The target was a HAD hydrolase-like protein.

Target sequence: MSGSNPDSTTASARPGQGSVVVSRGDRIRQNQGVIAAPTSLVLLDLDGTLMDSAPGIVSSAAQAYRSLGLPVPDAATLRSFVGPPLTDSFPRHGVPRERLGEMVLAYRTVFEAGGMFDNSVFDGVPDALVRLRAAGCTLVVATSKPVVYARPICDHFDLSDLVDAVYGAPLDDHTSTKAMVIAEALAGLGFAPGMTGARAVMVGDRAHDVRGAAENDIDCIGVTWGYAADGELDQAGAVALVDGLDALVAEVLGRVGAVA

Starting binder sequence: MSPVEVVAALFKTILEEHFPDLGAEFAAALDRAEAAAGGDQEGLDARNIPVMEDLVEKLKARRGSGSVTGAQKERLKYMIETLKRLLDELQ

Backbone model:
């Protein structure tokens, strides 16, 4: 049953609609941001950017293939599943279209049964996020991972306290793209590219991060410690590549110009 | 495969990886249910539901046993929560 009970303690009798800030469990709120939209916005991918998610994803996928009697893809192929929607990856790697529903159920079962927490935050990420927020940046996660998984993961690994919001894909919308998740985040924050004095940058480790940002007129910094193939980020048009968290902080601040 | 078959196959695989003694017991119970169903697919799904309900109880007992690591205890918590949710959806 859907439960959309807006928070009625705000002014106006009509609660707004946000998916940005938790407004009270199943009670919905119009997401009420501050009066002014953020002026220095950093959009952050989750898997392969903030988190080393490959162990949980690879193990869960491998178990799903085995349980359905399908040949398990090799390790390199399974690592390529980290980032893009699995509904794109499964058909490309041995899952017939008519069995996609079975595979999605199988993967979700393993993932929810503990696989989603077989991960870790990359060393240095918490410090980098603290530094960016101290410099005045608004930080939001924008992930292709279903938001119903992304939020508990961020809570479990203490990332939720370090970012301002978590955006992810709808669980059952196979048409969701990174560009759509980014657009939802911008709308929820009242951010429009081209607003005077407002700047945004995306940070990601895969081509779909770069392209999704570009579809929203946002530059993307590529991080090299994630799951991209050689040359993937450059070919997608990343505006910079960084190989460590200090370089990332410097590159972000140079682009969005936040001042503490 | 039916949704019941998918869930049962998945928990066999999860148990083989993390709690192989429970996995062997669960597989044997599923085999007995299959033999009793005699080729009736609808009857097999109905027989597998109680086998999976029994698995929930066995997972709870293992979690409370004092013989598991903290990581195993956490894994059991998630396995229990997930199986219970799926069983509710299958019925």
């Amino acid at each position: 049953m859907s439960g959309s009970n807006p928070d009625s303690t705000t002014a106006s009798a009509r609660p707004g609609q946000g998916s940005v800030v938790v407004s009270r469990g199943d009670r919905i709120r119009q997401n009420q941001g501050v009066i002014a939209a953020p002026t220095s916005l950093v959009l952050l991918d989750l898997d392969g950017t903030l988190m080393d998610s490959a162990p949980g994803i690879v193990s869960s996928a491998a178990q799903a293939y085995r349980s359905l009697g399908l040949p398990v893809p090799d390790a390199a192929t399974l690592r390529s599943f980290v980032g893009p929607p699995l509904t794109d990856s499964f058909p490309r790697h041995g899952v017939p279209r008519e069995r996609l529903g079975e595979m999605v159920l199988a993967y979700r079962t393993v993932f929810e049964a503990g696989g989603m927490f077989d991960n870790s935050v990359f060393d240095g990420v918490p410090d980098a996020l603290v530094r960016l927020r101290a410099a005045g940046c608004t930080l939001v996660v924008a992930t292709s991972k279903p938001v119903v998984y992304a939020r508990p993961i961020c809570d479990h690994f203490d990332l939720s306290d370090l970012v301002d919001a978590v955006y992810g894909a709808p669980l059952d919308d196979h048409t969701s793209t990174k560009a759509m998740v980014i657009a939802e985040a911008l709308a929820g924050l009242g951010f429009a590219p081209g607003m005077t004095g407002a700047r945004a940058v995306m940070v990601g480790d895969r081509a779909h991060d770069v392209r999704g940002a570009a579809e929203n007129d946002i530059d993307c910094i590529g991080v090299t410690w994630g799951y991209a193939a050689d040359g993937e980020l450059d070919q997608a048009g990343a505006v910079a590549l960084v190989d460590g968290l200090d370089a990332l902080v410097a590159e972000v601040l140079g682009r969005v110009g936040a001042v503490a | 495969m039916s949704p019941v078959e998918v869930v049962a196959a998945l928990f066999k695989t999860i148990l083989e990886e993390h709690f192989p003694d429970l996995g062997a017991e669960f597989a044997a119970a599923l085999d007995r249910a299959e033999a009793a169903a005699g080729g009736d697919q609808e009857g097999l799904d109905a027989r597998n539901i109680p086998v999976m309900e029994d698995l929930v109880e066995k997972l709870k007992a293992r979690r409370g046993s004092g013989s598991v690591t903290g990581a195993q205890k956490e894994r059991l918590k998630y396995m229990i929560e997930t199986l219970k949710r799926l069983l509710d959806e299958l019925q």

All structures and binding outcomes here were computed predictions, with no experiment behind them.

The first trial examined the binder variant E74K, R75Y and Y78I, and the result was a loss in predicted binding relative to the start. On binder helix 4, R75 had formed a salt bridge with target D118, Y78 had rested against target A113 and F117, and E74 had only grazed target H156. The variant could not be placed reliably. Losing the charge pair and the ring may both have mattered.

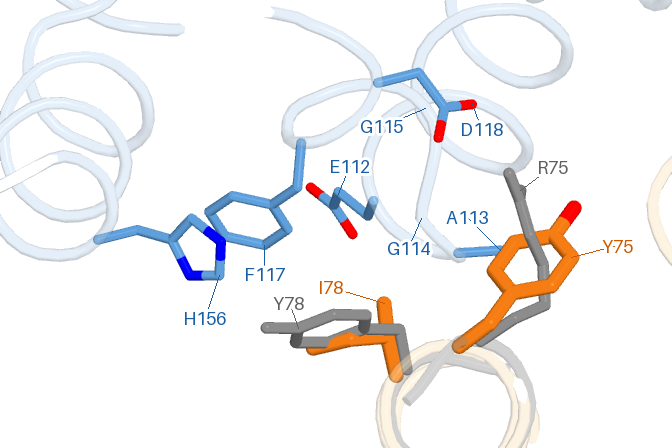
Y78I and R75Y, overlaid on the earlier pose, are shown near target A113, F117 and D118, with old side chains gray, new ones orange and target residues blue. Here and below, any dashes link polar atoms that lie close in one sampled model; only those that persist from model to model count as bonds in the text.

With T82Y applied to the start, predicted binding was enhanced. The helix 4 threonine had touched target T109, E112 and A113 and hydrogen-bonded to the E112 backbone. Tyrosine lay against T109 and E112 and hydrogen-bonded to T109 instead. Its broad ring and longer reach plausibly outweighed contacts lost elsewhere, from binder M1, R75 and L86 to target L68, G114 and T109, respectively. This variant became the current lead.

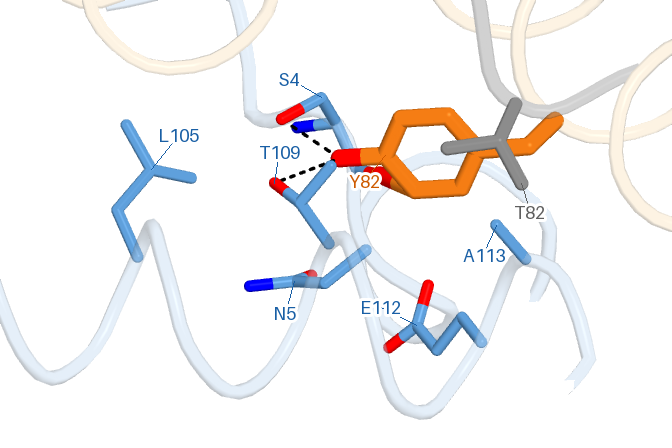
T82Y is shown with target T109, E112 and A113.

The computed verdict on M1K, V7N and L90N was much worse binding, with no dependable pose. Binder M1, in the N-terminal loop, had touched target E102 and made a backbone hydrogen bond to it, while binder V7 and L90 had made little or no contact. Replacing these hydrophobic side chains with polar ones could have disturbed either the interface or the binder's own fold.

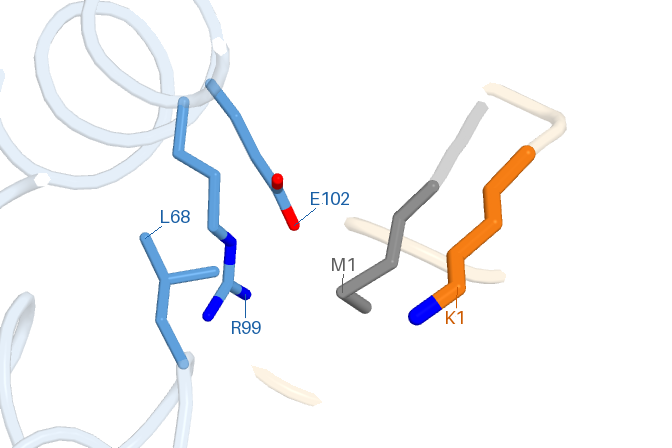
M1K is shown with target L68, R99 and E102.

Next came V6L, I14V and E17A, and the result was a large predicted loss against the current lead. On binder helix 1, V6 had nestled among target E102, L105 and A106, I14 had met target V110, and E17 had brushed target Q63. No reliable pose emerged. Even conservative size changes can spoil close packing, though no single mutation could be blamed.

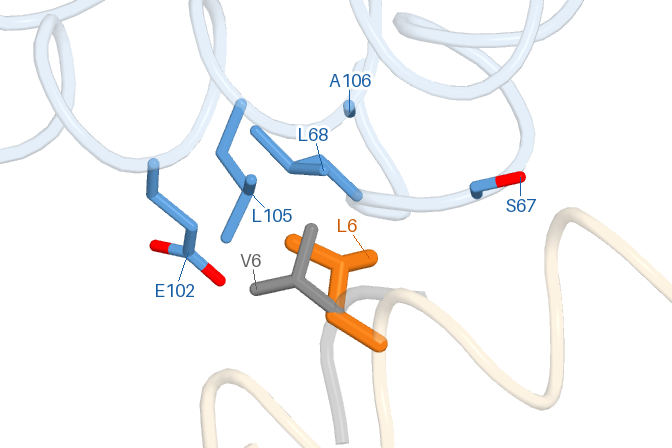
V6L is shown with target E102, L105 and A106.

With Y78F applied, modelled binding was reduced. Phenylalanine still lay against target A113 and F117 but lost tyrosine's contact with G114, in a target loop. The two side chains differ only by a hydroxyl, which suggested that this group helped complete the fit.

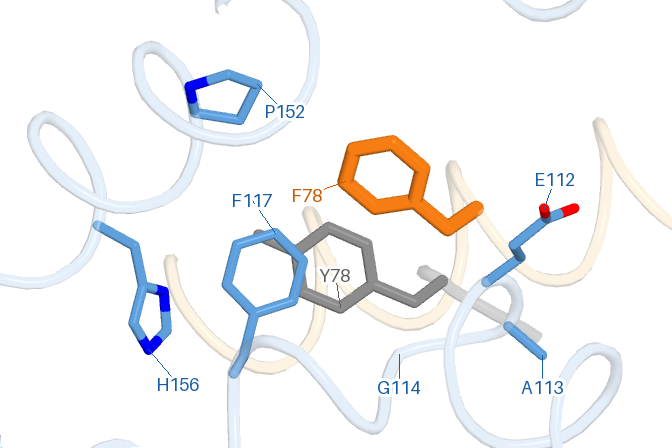
Y78F is shown with target A113, G114 and F117.

For E17T, Y82Q and R85H, the verdict was sharply worsened predicted binding, without a trustworthy pose. Binder E17 had been marginal, but Y82 had hydrogen-bonded to target T109 and R85 had formed a salt bridge with target E112. Glutamine lacks the ring, and histidine is shorter than arginine and mostly neutral, so neighboring anchors were probably weakened together.

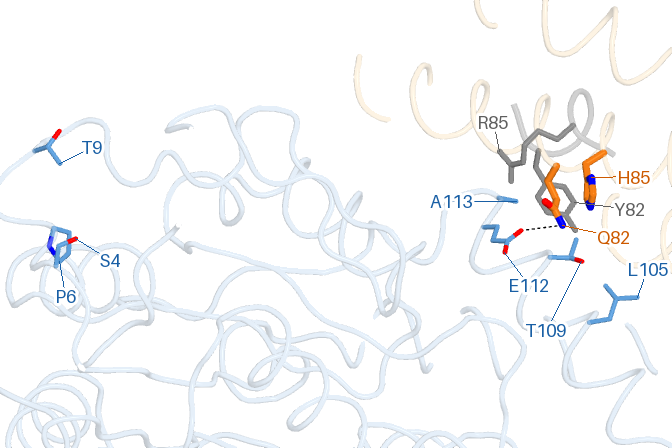
Y82Q and R85H are shown with target T109, E112 and A113.

L86R was examined alone, and the result was a large drop in predicted binding. Binder L86 had no persistent target contact in the current lead, and the variant had no reliable pose, so contacts did not explain this. A long, positively charged side chain may have disrupted packing around helix 4.

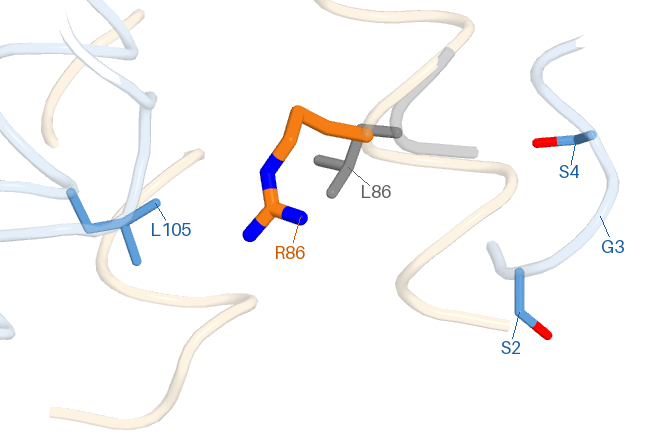
L86R is shown with target S2, G3, S4 and L105.

With only Y82Q applied, predicted binding fell. Glutamine still touched target E112 but lost both the packing and the hydrogen bond with T109. Binder R75 regained target G114, yet on helix 1, V6 lost target L105 and A106, and L10 lost target V110. The tyrosine thus seemed to help seat both binder helices.

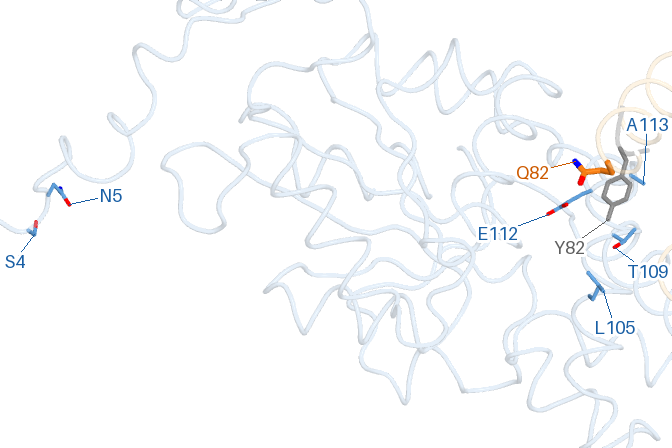
Y82Q is shown with target L105, T109 and E112.

The computed binding verdict on L90S was about steady. Neither leucine nor serine, near the end of binder helix 4, made lasting contact with the target, which probably accounted for the tolerance. Binder R75 picked up target G114, but the mutation was not carried forward.

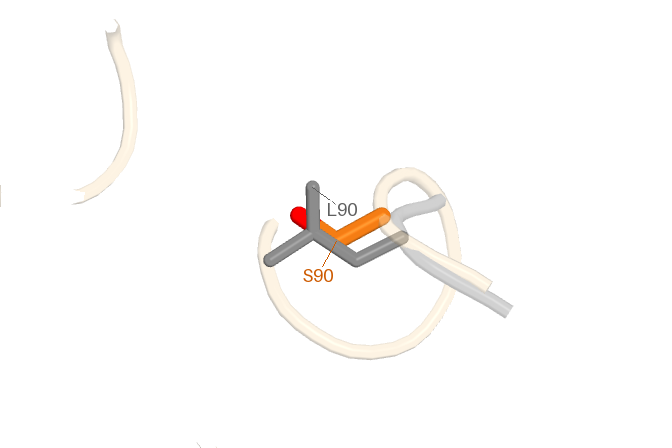
L90S is shown with the old binder overlaid on the new pose and no target residue near enough to draw.

The R85M variant was examined next, and predicted binding fell far below that of the current lead. Methionine retained much of arginine's length but had no charge to pair with target E112, and no convincing pose remained. This single change pointed to the salt bridge as an important anchor.

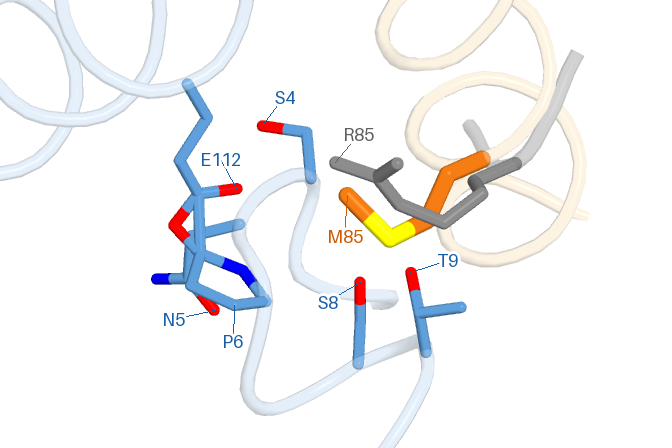
R85M, overlaid on the earlier pose, is shown near target S4, P6 and E112.

With Y82N, E89L and L90M applied, expected binding was greatly reduced and the pose became uncertain. Of these binder residues, only Y82 had consistently engaged the target, at T109 and E112. Short, polar asparagine was unlikely to cover the same surface, although the other mutations may have contributed.

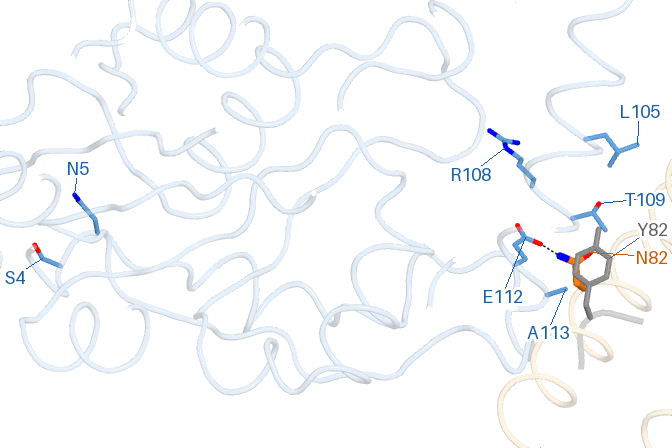
Y82N is shown with target R108, T109 and E112.

The verdict on L10F, F11L and E89K was worsened predicted binding. Binder L10 had sat among target S67, A106, T109 and V110, with binder F11 against T109. The variant adopted a different pose: F10 met target E112, M116, F117 and P152, L11 only skimmed target A113, and position 89 still made no stable contact. The phenylalanine at position 10 may have been too bulky for the original site.

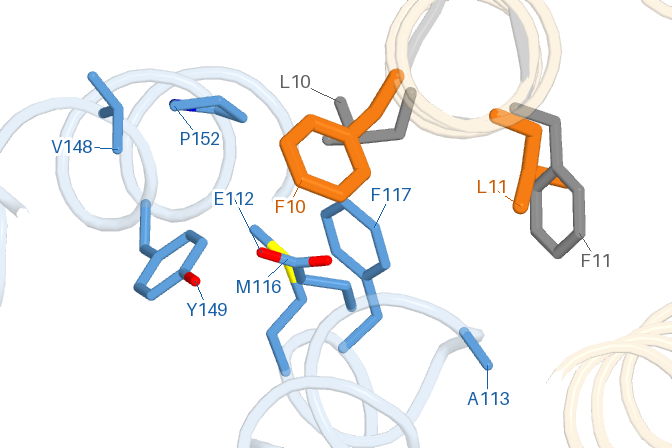
L10F and F11L are shown near target A113, M116 and F117, with the old binder overlaid on the new pose.

Another trial examined M1R, L86S and E89N, and the result was a steep predicted loss with no dependable pose. Only binder M1 had made regular contact, with target E102. Arginine might seem a natural partner for that glutamate, but a charge pair also needs suitable geometry, and its effect could not be separated from the helix 4 changes.

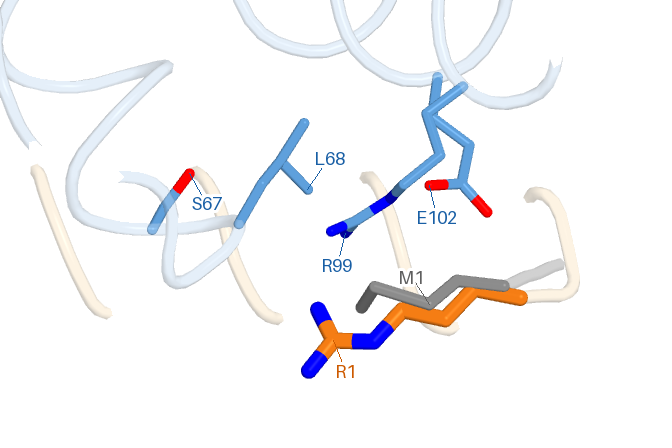
M1R, overlaid on the earlier pose, is shown near target L68, R99 and E102.

With A9L, Y78G and L86Q applied, modelled binding dropped sharply, and the binder could not be placed with confidence. Binder A9 had touched target S67, where leucine may have been crowded, while binder L86 had no regular partner. Glycine removed the ring that had covered target A113, G114 and F117, and may also have loosened helix 4.

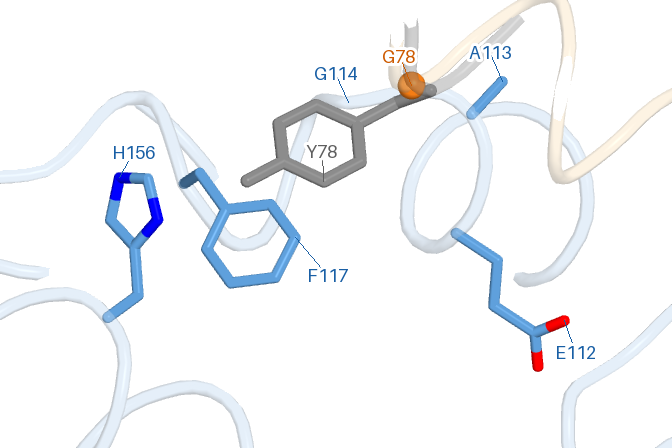
Y78G, overlaid on the earlier pose, is shown near target A113, G114 and F117.

For L10A, L44E and L86H, the verdict was greatly improved predicted binding. Alanine touched only target T109, giving up leucine's contacts with S67, A106 and V110, while binder M1 regained target L68 and binder V7 reached target L105. Binder positions 44, on helix 3, and 86 made no sustained contact before or after. A smaller residue at position 10 perhaps let helix 1 settle better, but no variant isolated it. All three mutations were carried into the current lead.

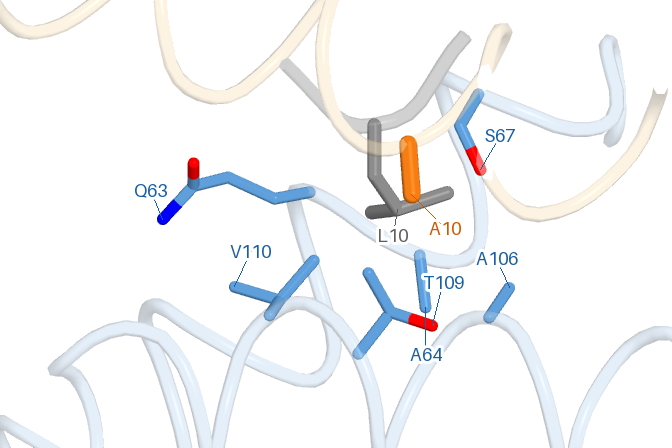
L10A is shown with target S67, A106, T109 and V110.

V7K, F11A and I14F were examined on that background, and the result was a large loss in predicted binding, with no reliable pose. Binder V7 had lain against target L105, F11 against target T109 and A113, and I14 against target V110. Adding a charge, removing a ring and adding bulk along this largely nonpolar face could each have spoiled the fit.

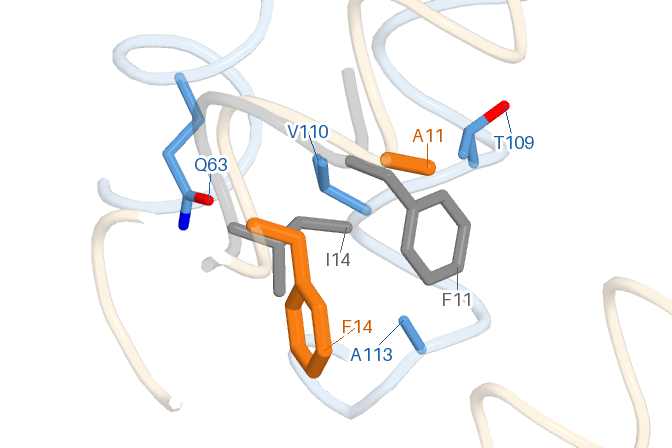
I14F and F11A are shown with target Q63, T109, V110 and A113.

The best design overall combined L10A, L44E, T82Y and L86H. It ranked far above the start in predicted binding and had a confidently modelled interface.

Final binder sequence: MSPVEVVAAAFKTILEEHFPDLGAEFAAALDRAEAAAGGDQEGEDARNIPVMEDLVEKLKARRGSGSVTGAQKERLKYMIEYLKRHLDELQ

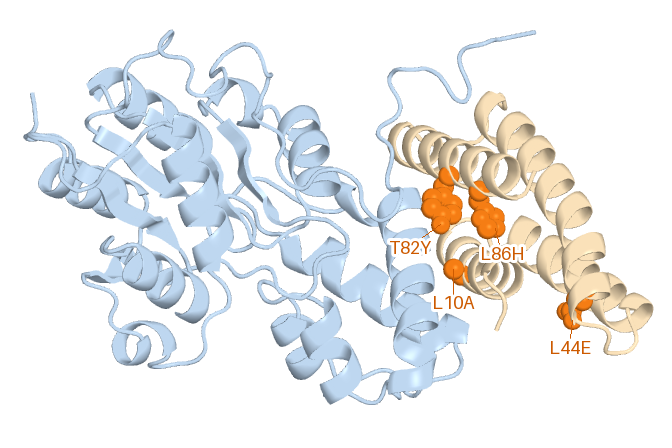
The whole final complex is shown with the target pale blue, the binder pale orange and side chains that differ from the start as orange spheres.

The predictions favored a binder that met this target with two helices. On helix 4, the clearest preferences were tyrosine at 78 against target A113, G114 and F117, tyrosine at 82 hydrogen-bonding to target T109, and arginine at 85 paired with target E112. Binder R75 added a salt bridge to target D118, though it was never changed alone.

On and just before helix 1, where the evidence came from combined mutations, the predictions favored closely fitted nonpolar side chains: M1, V6 and V7 over target L68, E102, L105 and A106, a small A10 and an aromatic F11 at target T109, and I14 at target V110. Binder A9 and T13 lined target S67, Q63 and R66, and binder E17 formed a salt bridge with R66. The predictions argued against removing either tyrosine, neutralizing binder R85 or placing arginine at 86, and more tentatively against adding bulk or charge to the nonpolar face of helix 1.